The starting design was a nanobody with no reliably predicted position on its target, an acyl-CoA thioesterase from Sphingomonas sp. Every structure and outcome here reflects a computer model's reading of the interface, and none was measured in a lab.

Target sequence: MTEAPPDRAPDIRVTVMAADANPYGTAFVGWLFGQMALAGGSLASRLTGKRAPVVAADGFKFLAPVDVGDELSVWAEVAGEGKTSLTIATQAWKRDRHGESVARVAEGQFVFVGVDQ

Starting nanobody: EVQLVESGGGLVQAGESLRLSCAASGSNSRLYFMGWYRQPPGKQREGVAAINFLGDINYAESVKGRFAISKANAKNTVYLQMNSLRPEDTAVYYCKVATRNADYWGQGTQVTVSS

Backbone model:
């Protein structure tokens, strides 16, 4: 047993749409990165109670393509804490729209800083 | 997973003080955010005071200088000291805490301030 998504609800769950993809039906990596940043930012903002912009991204790997129609799920979790910052690990998984099989498609970390509103 | 127990509400006269407590139990998860919200009669729930794991404290403008939030980390408990209470502070007061995985809300405690 080596490869399963976290056993909790994802922070983002979304269907990949044609607008998110190149003409060959594969999601742009920038869009996928954006989903991961949104998941991390939502967590950081919730835990700090403040606006929490991204100040760094680190260690990103894009492991498999995501196709139009796939369900993308992103989990965010705290990986570290600084004086004014959170390091948040994100992982993204896809599910084929016709079944329950899943695959990890990306992982990486963001650093968020809590700022006054 | 986390259970919140609020206490300390009640009926008081304008100008008096109350201290609310909210104790979190049922998890070893770190509490990142702890706050107080209130719902006045016939109005939407609004934020009152909050403290986060970074040491930041925020107050609603209407309570600054009168209310003080504090926490006792060893007890996983957050307090709201409410001084110089006014009739407009009458509301159900709710505790909220955030862990890495979820937000949790208390059941609410009534505070009533009479003229």

Residues are numbered sequentially along each chain, without an antibody scheme. Each design was made from, and compared with, the parent sequence, meaning the best one so far.

Predicted affinity annotation (R100Q): a large improvement over the parent sequence. With glutamine at this CDR3 position, the nanobody took up a defined pose. Gln100 lay against the target's Glu77 and Val78, hydrogen-bonded to the Val78 backbone, and used its own backbone to bond to Arg46. A neutral amide probably suited this spot better than a positive charge so near Arg46. The swap was kept.

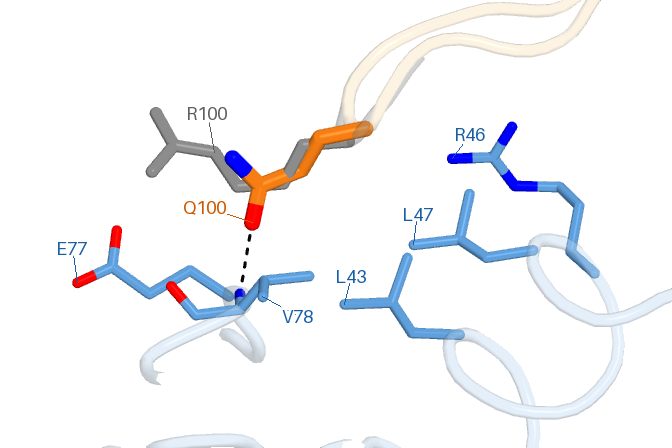
R100Q beside target Arg46, Glu77 and Val78, with the old side chain gray, the new one orange and target residues blue. These views use one predicted model apiece and draw its polar contacts as dashes; the text goes by what most predictions agree on, which may be fewer bonds.

The predicted effect of F33L on binding was favorable. In CDR1, both phenylalanine and leucine rested on the target's Gly49, so the contacts did not explain the gain. Leucine may simply have fitted the backbone of that loop more comfortably. It joined the parent sequence.

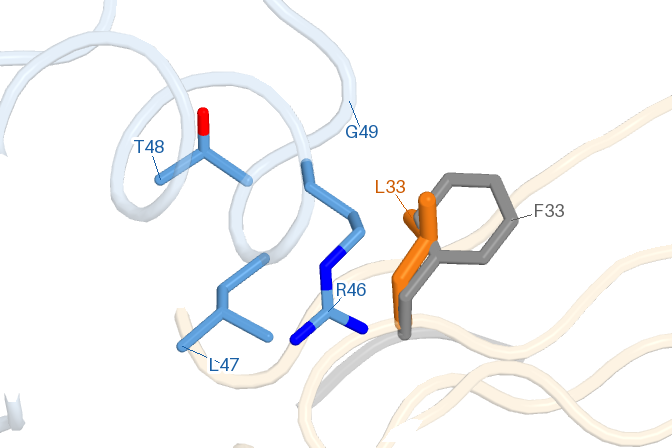
F33L beside target Leu47, Thr48 and Gly49.

F53E vs. the parent sequence: predicted to bind much more weakly. Phe53 in CDR2 had packed against the target's Thr48, Glu81 and Leu86. Glutamate gave up that packing and put a negative charge near Glu81, and both changes likely hurt. Phe53 stayed.

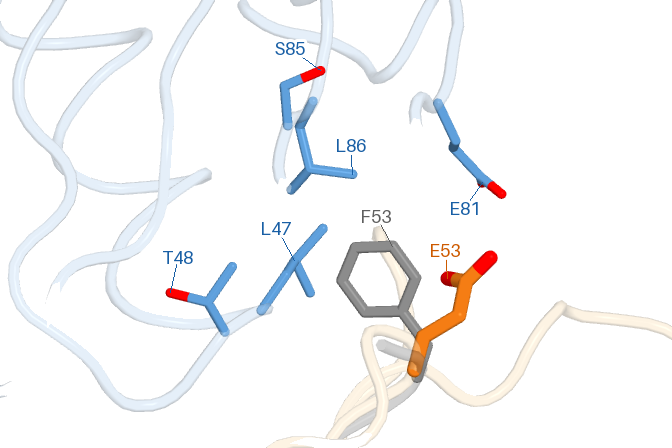
F53E beside target Thr48, Glu81 and Leu86.

Predicted affinity annotation (L33I): a decline from the parent sequence. Isoleucine leaned on the target's Leu47 instead of Gly49. The binder's Asn52 also lost its packing on Thr48, and its Asp56 came near the like-charged target Asp116. Branching closer to the backbone may have shifted how the loops sat. Leu33 was retained.

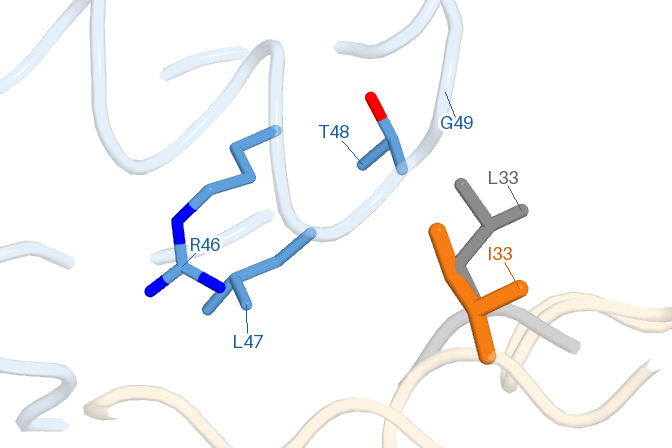
L33I beside target Leu47, Thr48 and Gly49.

The effect of R30K+N101Y on predicted binding was favorable. In CDR1, Lys30 kept the salt bridge that arginine had made with the target's Glu81 and also packed against it. In CDR3, Asn101 had only grazed the target's Arg8 and Arg46, whereas Tyr101 lay against Arg8, a pairing that suits an aromatic ring. This design alone could not apportion the credit. Both swaps were carried forward.

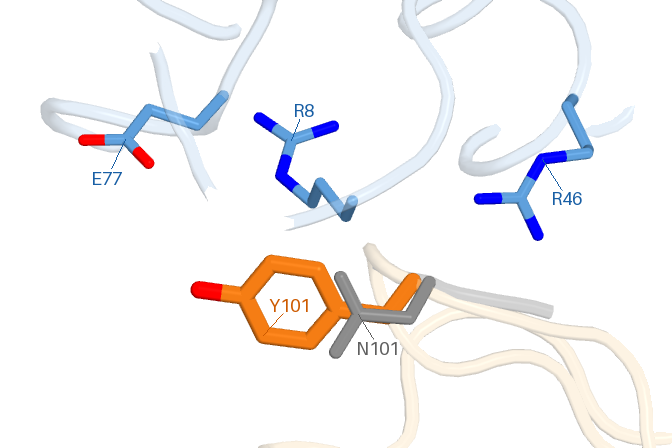
N101Y beside target Arg8, Arg46 and Glu77.

K30R vs. the parent sequence: about equivalent in predicted binding. The restored arginine packed on the target's Glu81 and formed a salt bridge with it, just as lysine did. Either positive residue seemed to serve, which pointed to Tyr101 as the source of the preceding gain. The parent sequence kept Lys30.

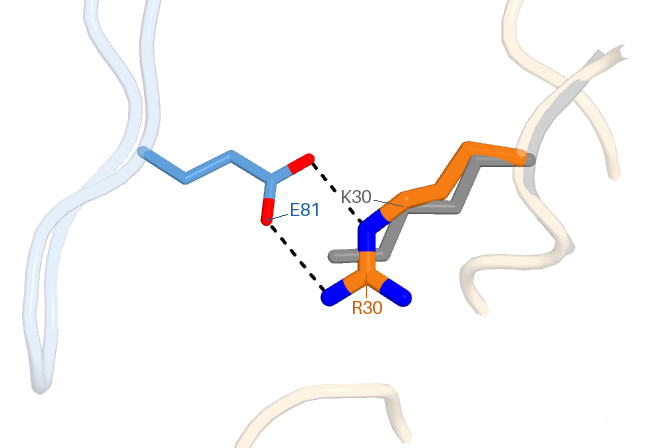
K30R beside target Glu81.

Predicted affinity annotation (L54Y): an improvement over the parent sequence. Leu54 in CDR2 had rested on the target's Thr84, and tyrosine extended that contact to Lys83. The binder's Tyr32 also gained packing on Leu86. The broad ring probably covered more of this target loop and helped seat CDR1. Tyr54 was adopted.

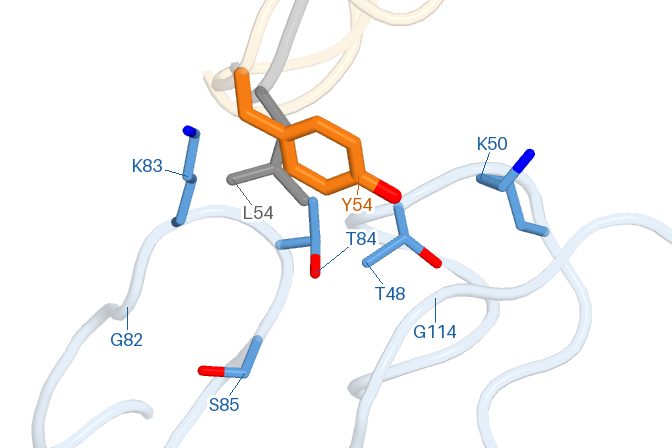
L54Y beside target Lys83 and Thr84.

The modelled effect of D56H on binding was detrimental. Asp56 in CDR2 had formed a salt bridge with the target's Lys50, despite lying near Asp116. Histidine still touched Lys50 but lost the charge pairing. That loss apparently outweighed both the relief from Asp116 and a new hydrogen bond from the binder's Asn58 to the Gly49 backbone. The swap was dropped.

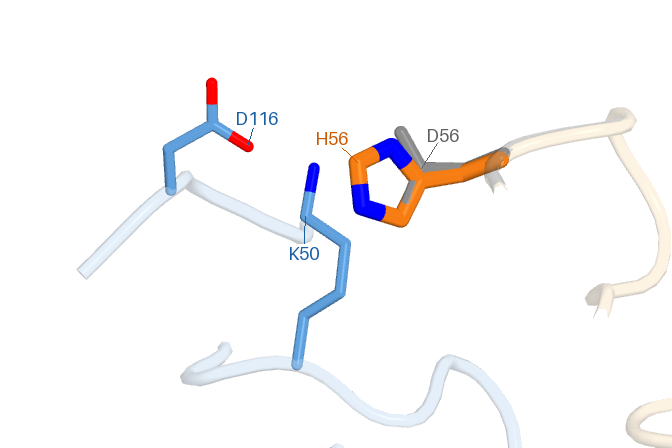
D56H beside target Lys50 and Asp116.

A98E vs. the parent sequence: far weaker predicted binding. Ala98 in CDR3 had only brushed the target's Arg46 and Leu47. Glutamate packed on Arg46 and formed a salt bridge with it, but the binder's Asp103 lost its own bridge to that arginine. The Asn58 bond to the Gly49 backbone appeared here too. The longer side chain may have crowded the site, merely trading one bridge for another. Ala98 stayed.

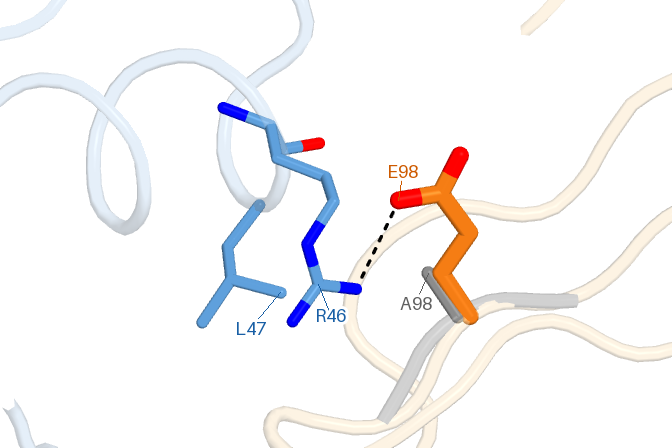
A98E beside target Arg46 and Leu47.

Predicted affinity annotation (A98K): a steep decline from the parent sequence. Lysine pressed a positive charge against the target's Arg46, and the binder's Leu33 lost contact with Gly49. Since long side chains of either charge fared badly, lack of room was a plausible shared cause, with repulsion added in this case. Alanine was again retained.

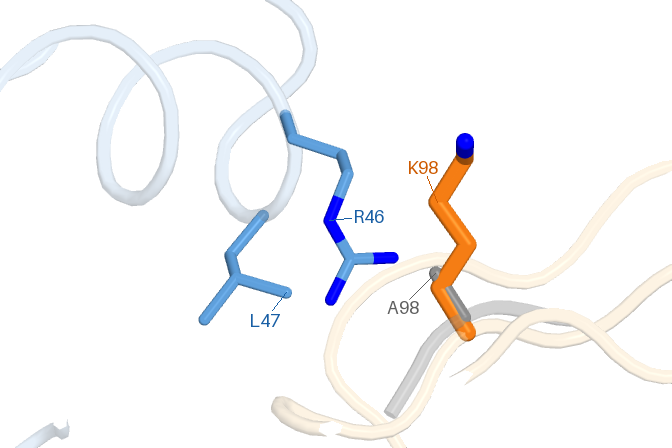
A98K beside target Arg46 and Leu47.

The predicted effect of L33A+N52W on binding was strongly detrimental. Ala33 no longer reached the target's Gly49 and hardly met Leu47. In CDR2, Trp52 packed on Thr48 and Gly49 but lacked the hydrogen bond that asparagine had made to the Thr48 backbone. The binder's Tyr32 also came off Leu86. Either swap could have been responsible, and neither was kept.

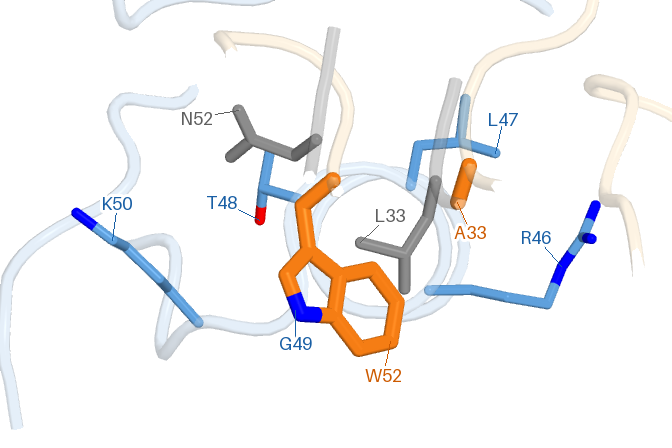
L33A+N52W beside target Leu47, Thr48 and Gly49.

D56Q vs. the parent sequence: weaker in the prediction. Glutamine lay against the target's Lys50 without a salt bridge. Elsewhere in the binder, Tyr54 gained packing and a backbone hydrogen bond at Ser85, Asn58 bonded to the Gly49 backbone, and Tyr32 lost Leu86. As with histidine, the added contacts did not seem to replace the charge pair. Asp56 remained.

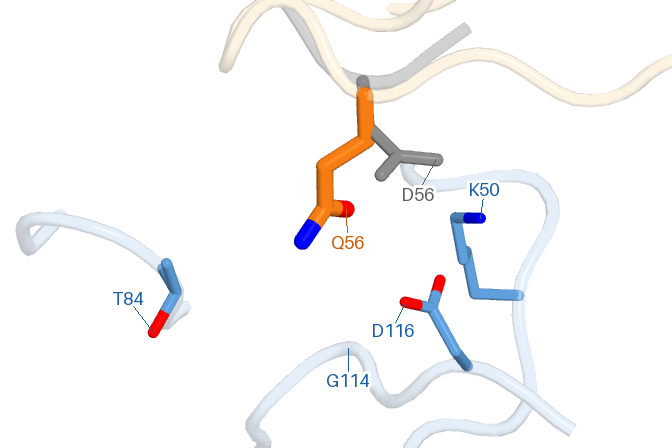
D56Q beside target Lys50 and Asp116.

Predicted affinity annotation (Y54M+Q100T): a decline from the parent sequence. Met54 kept the contacts with the target's Lys83 and Thr84 and added Thr48. The shorter Thr100 preserved the backbone bond to Arg46 but lost both the packing and the hydrogen bond at Val78. The binder's Tyr32 left Leu86, while its Asp56 moved clear of Asp116. Losing Val78 was a plausible cost, but the two swaps could not be separated. Both were discarded.

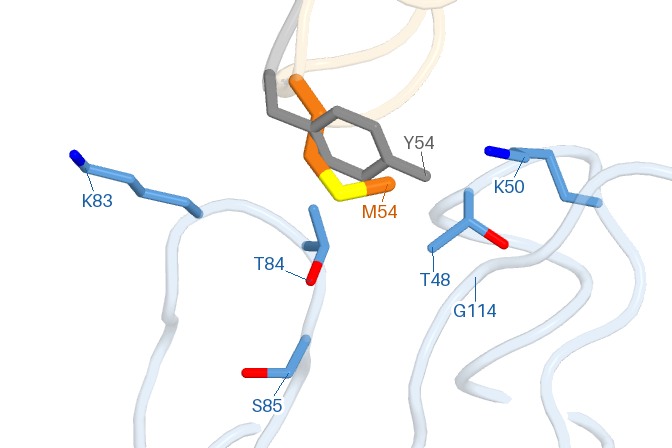
Y54M beside target Thr48, Lys83 and Thr84.

The computed effect of Y32T on binding was severely detrimental. Tyr32 in CDR1 had nestled among the target's Leu47, Val78, Glu81 and Leu86 and hydrogen-bonded to Glu81. With threonine, the nanobody no longer had a dependable pose. The ring probably anchored the interface by filling a largely hydrophobic patch that threonine was too small to span. Tyr32 stayed.

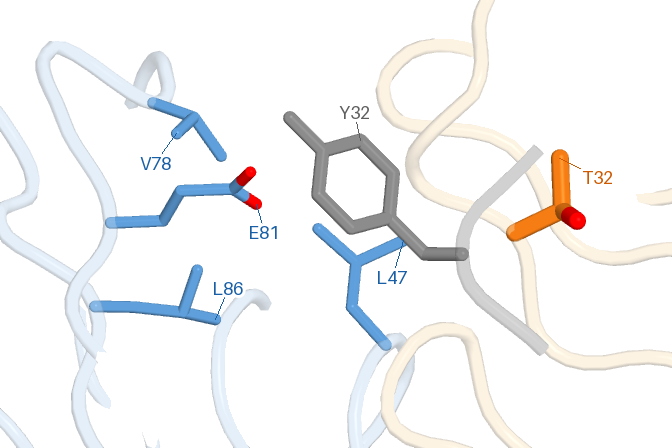
Y32T beside target Leu47, Val78, Glu81 and Leu86.

D56N vs. the parent sequence: expected to bind more weakly. Asparagine, almost the same shape as aspartate, packed on the target's Lys50 and hydrogen-bonded to it, but could not form the salt bridge. This was the clearest sign that the negative charge itself mattered. The swap was not kept.

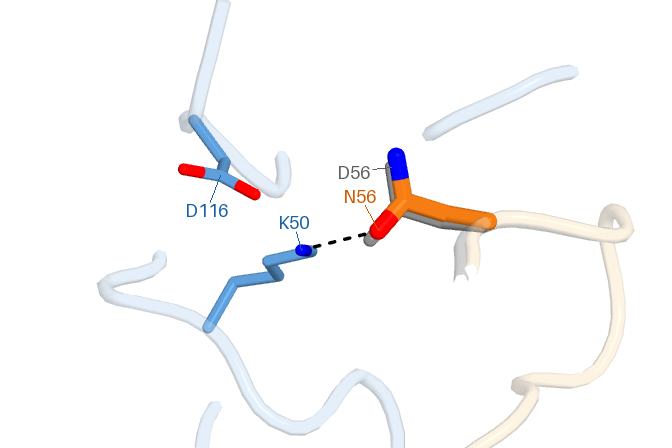
D56N beside target Lys50 and Asp116.

Predicted affinity annotation (D103Q): a decline from the parent sequence. Asp103 in CDR3 had formed a salt bridge with the target's Arg46, while glutamine made no lasting contact. The backbone bonds from the binder's Thr99 and Gln100 to Arg46 vanished too, suggesting that aspartate had held the arginine in place for the rest of the loop. Asp103 was retained.

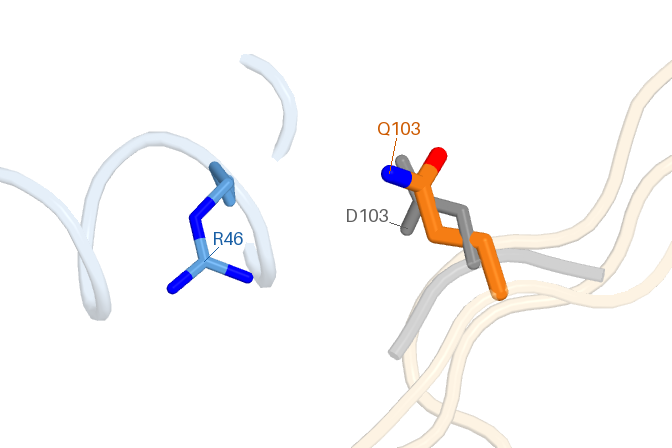
D103Q beside target Arg46.

The best design overall carried R30K+F33L+L54Y+R100Q+N101Y. It was predicted to bind far better than the starting nanobody, with a confidently modelled interface.

Final nanobody: EVQLVESGGGLVQAGESLRLSCAASGSNSKLYLMGWYRQPPGKQREGVAAINFYGDINYAESVKGRFAISKANAKNTVYLQMNSLRPEDTAVYYCKVATQYADYWGQGTQVTVSS

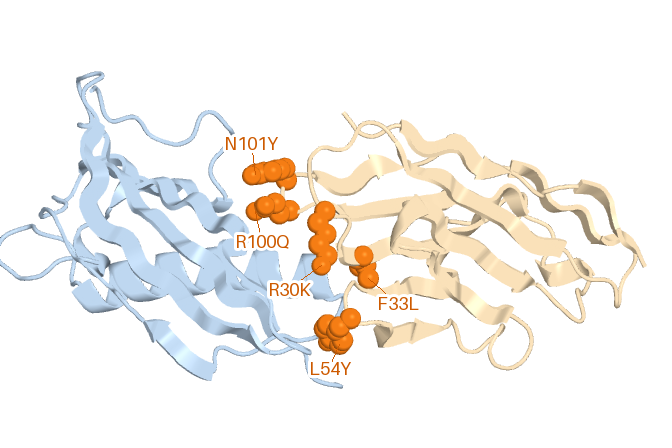
The whole final complex, with the target pale blue, the binder pale orange and the side chains that differ from the start as orange spheres.

For this target, the predictions favored aromatic packing supported by well-placed charges. The binder's Tyr32 and Phe53 covered the patch formed by target Leu47, Thr48, Val78, Glu81 and Leu86. Tyr54 extended onto Lys83 and Thr84, and Tyr101 met Arg8. Gln100 supplied a neutral polar side chain that reached Val78. Leucine was the preferred residue at binder position 33 against Gly49, beside Asn52 and its bond to the Thr48 backbone.

The favored charges were lysine or arginine at binder position 30 for target Glu81, aspartate at 56 for Lys50, and aspartate at 103 for Arg46, which also bonded to the CDR3 backbone at 99 and 100. The predictions argued against shrinking Tyr32, putting an acid at 53 or arginine at 100, neutralizing either aspartate, and replacing the small Ala98 with a long charged side chain, even one that made a salt bridge of its own.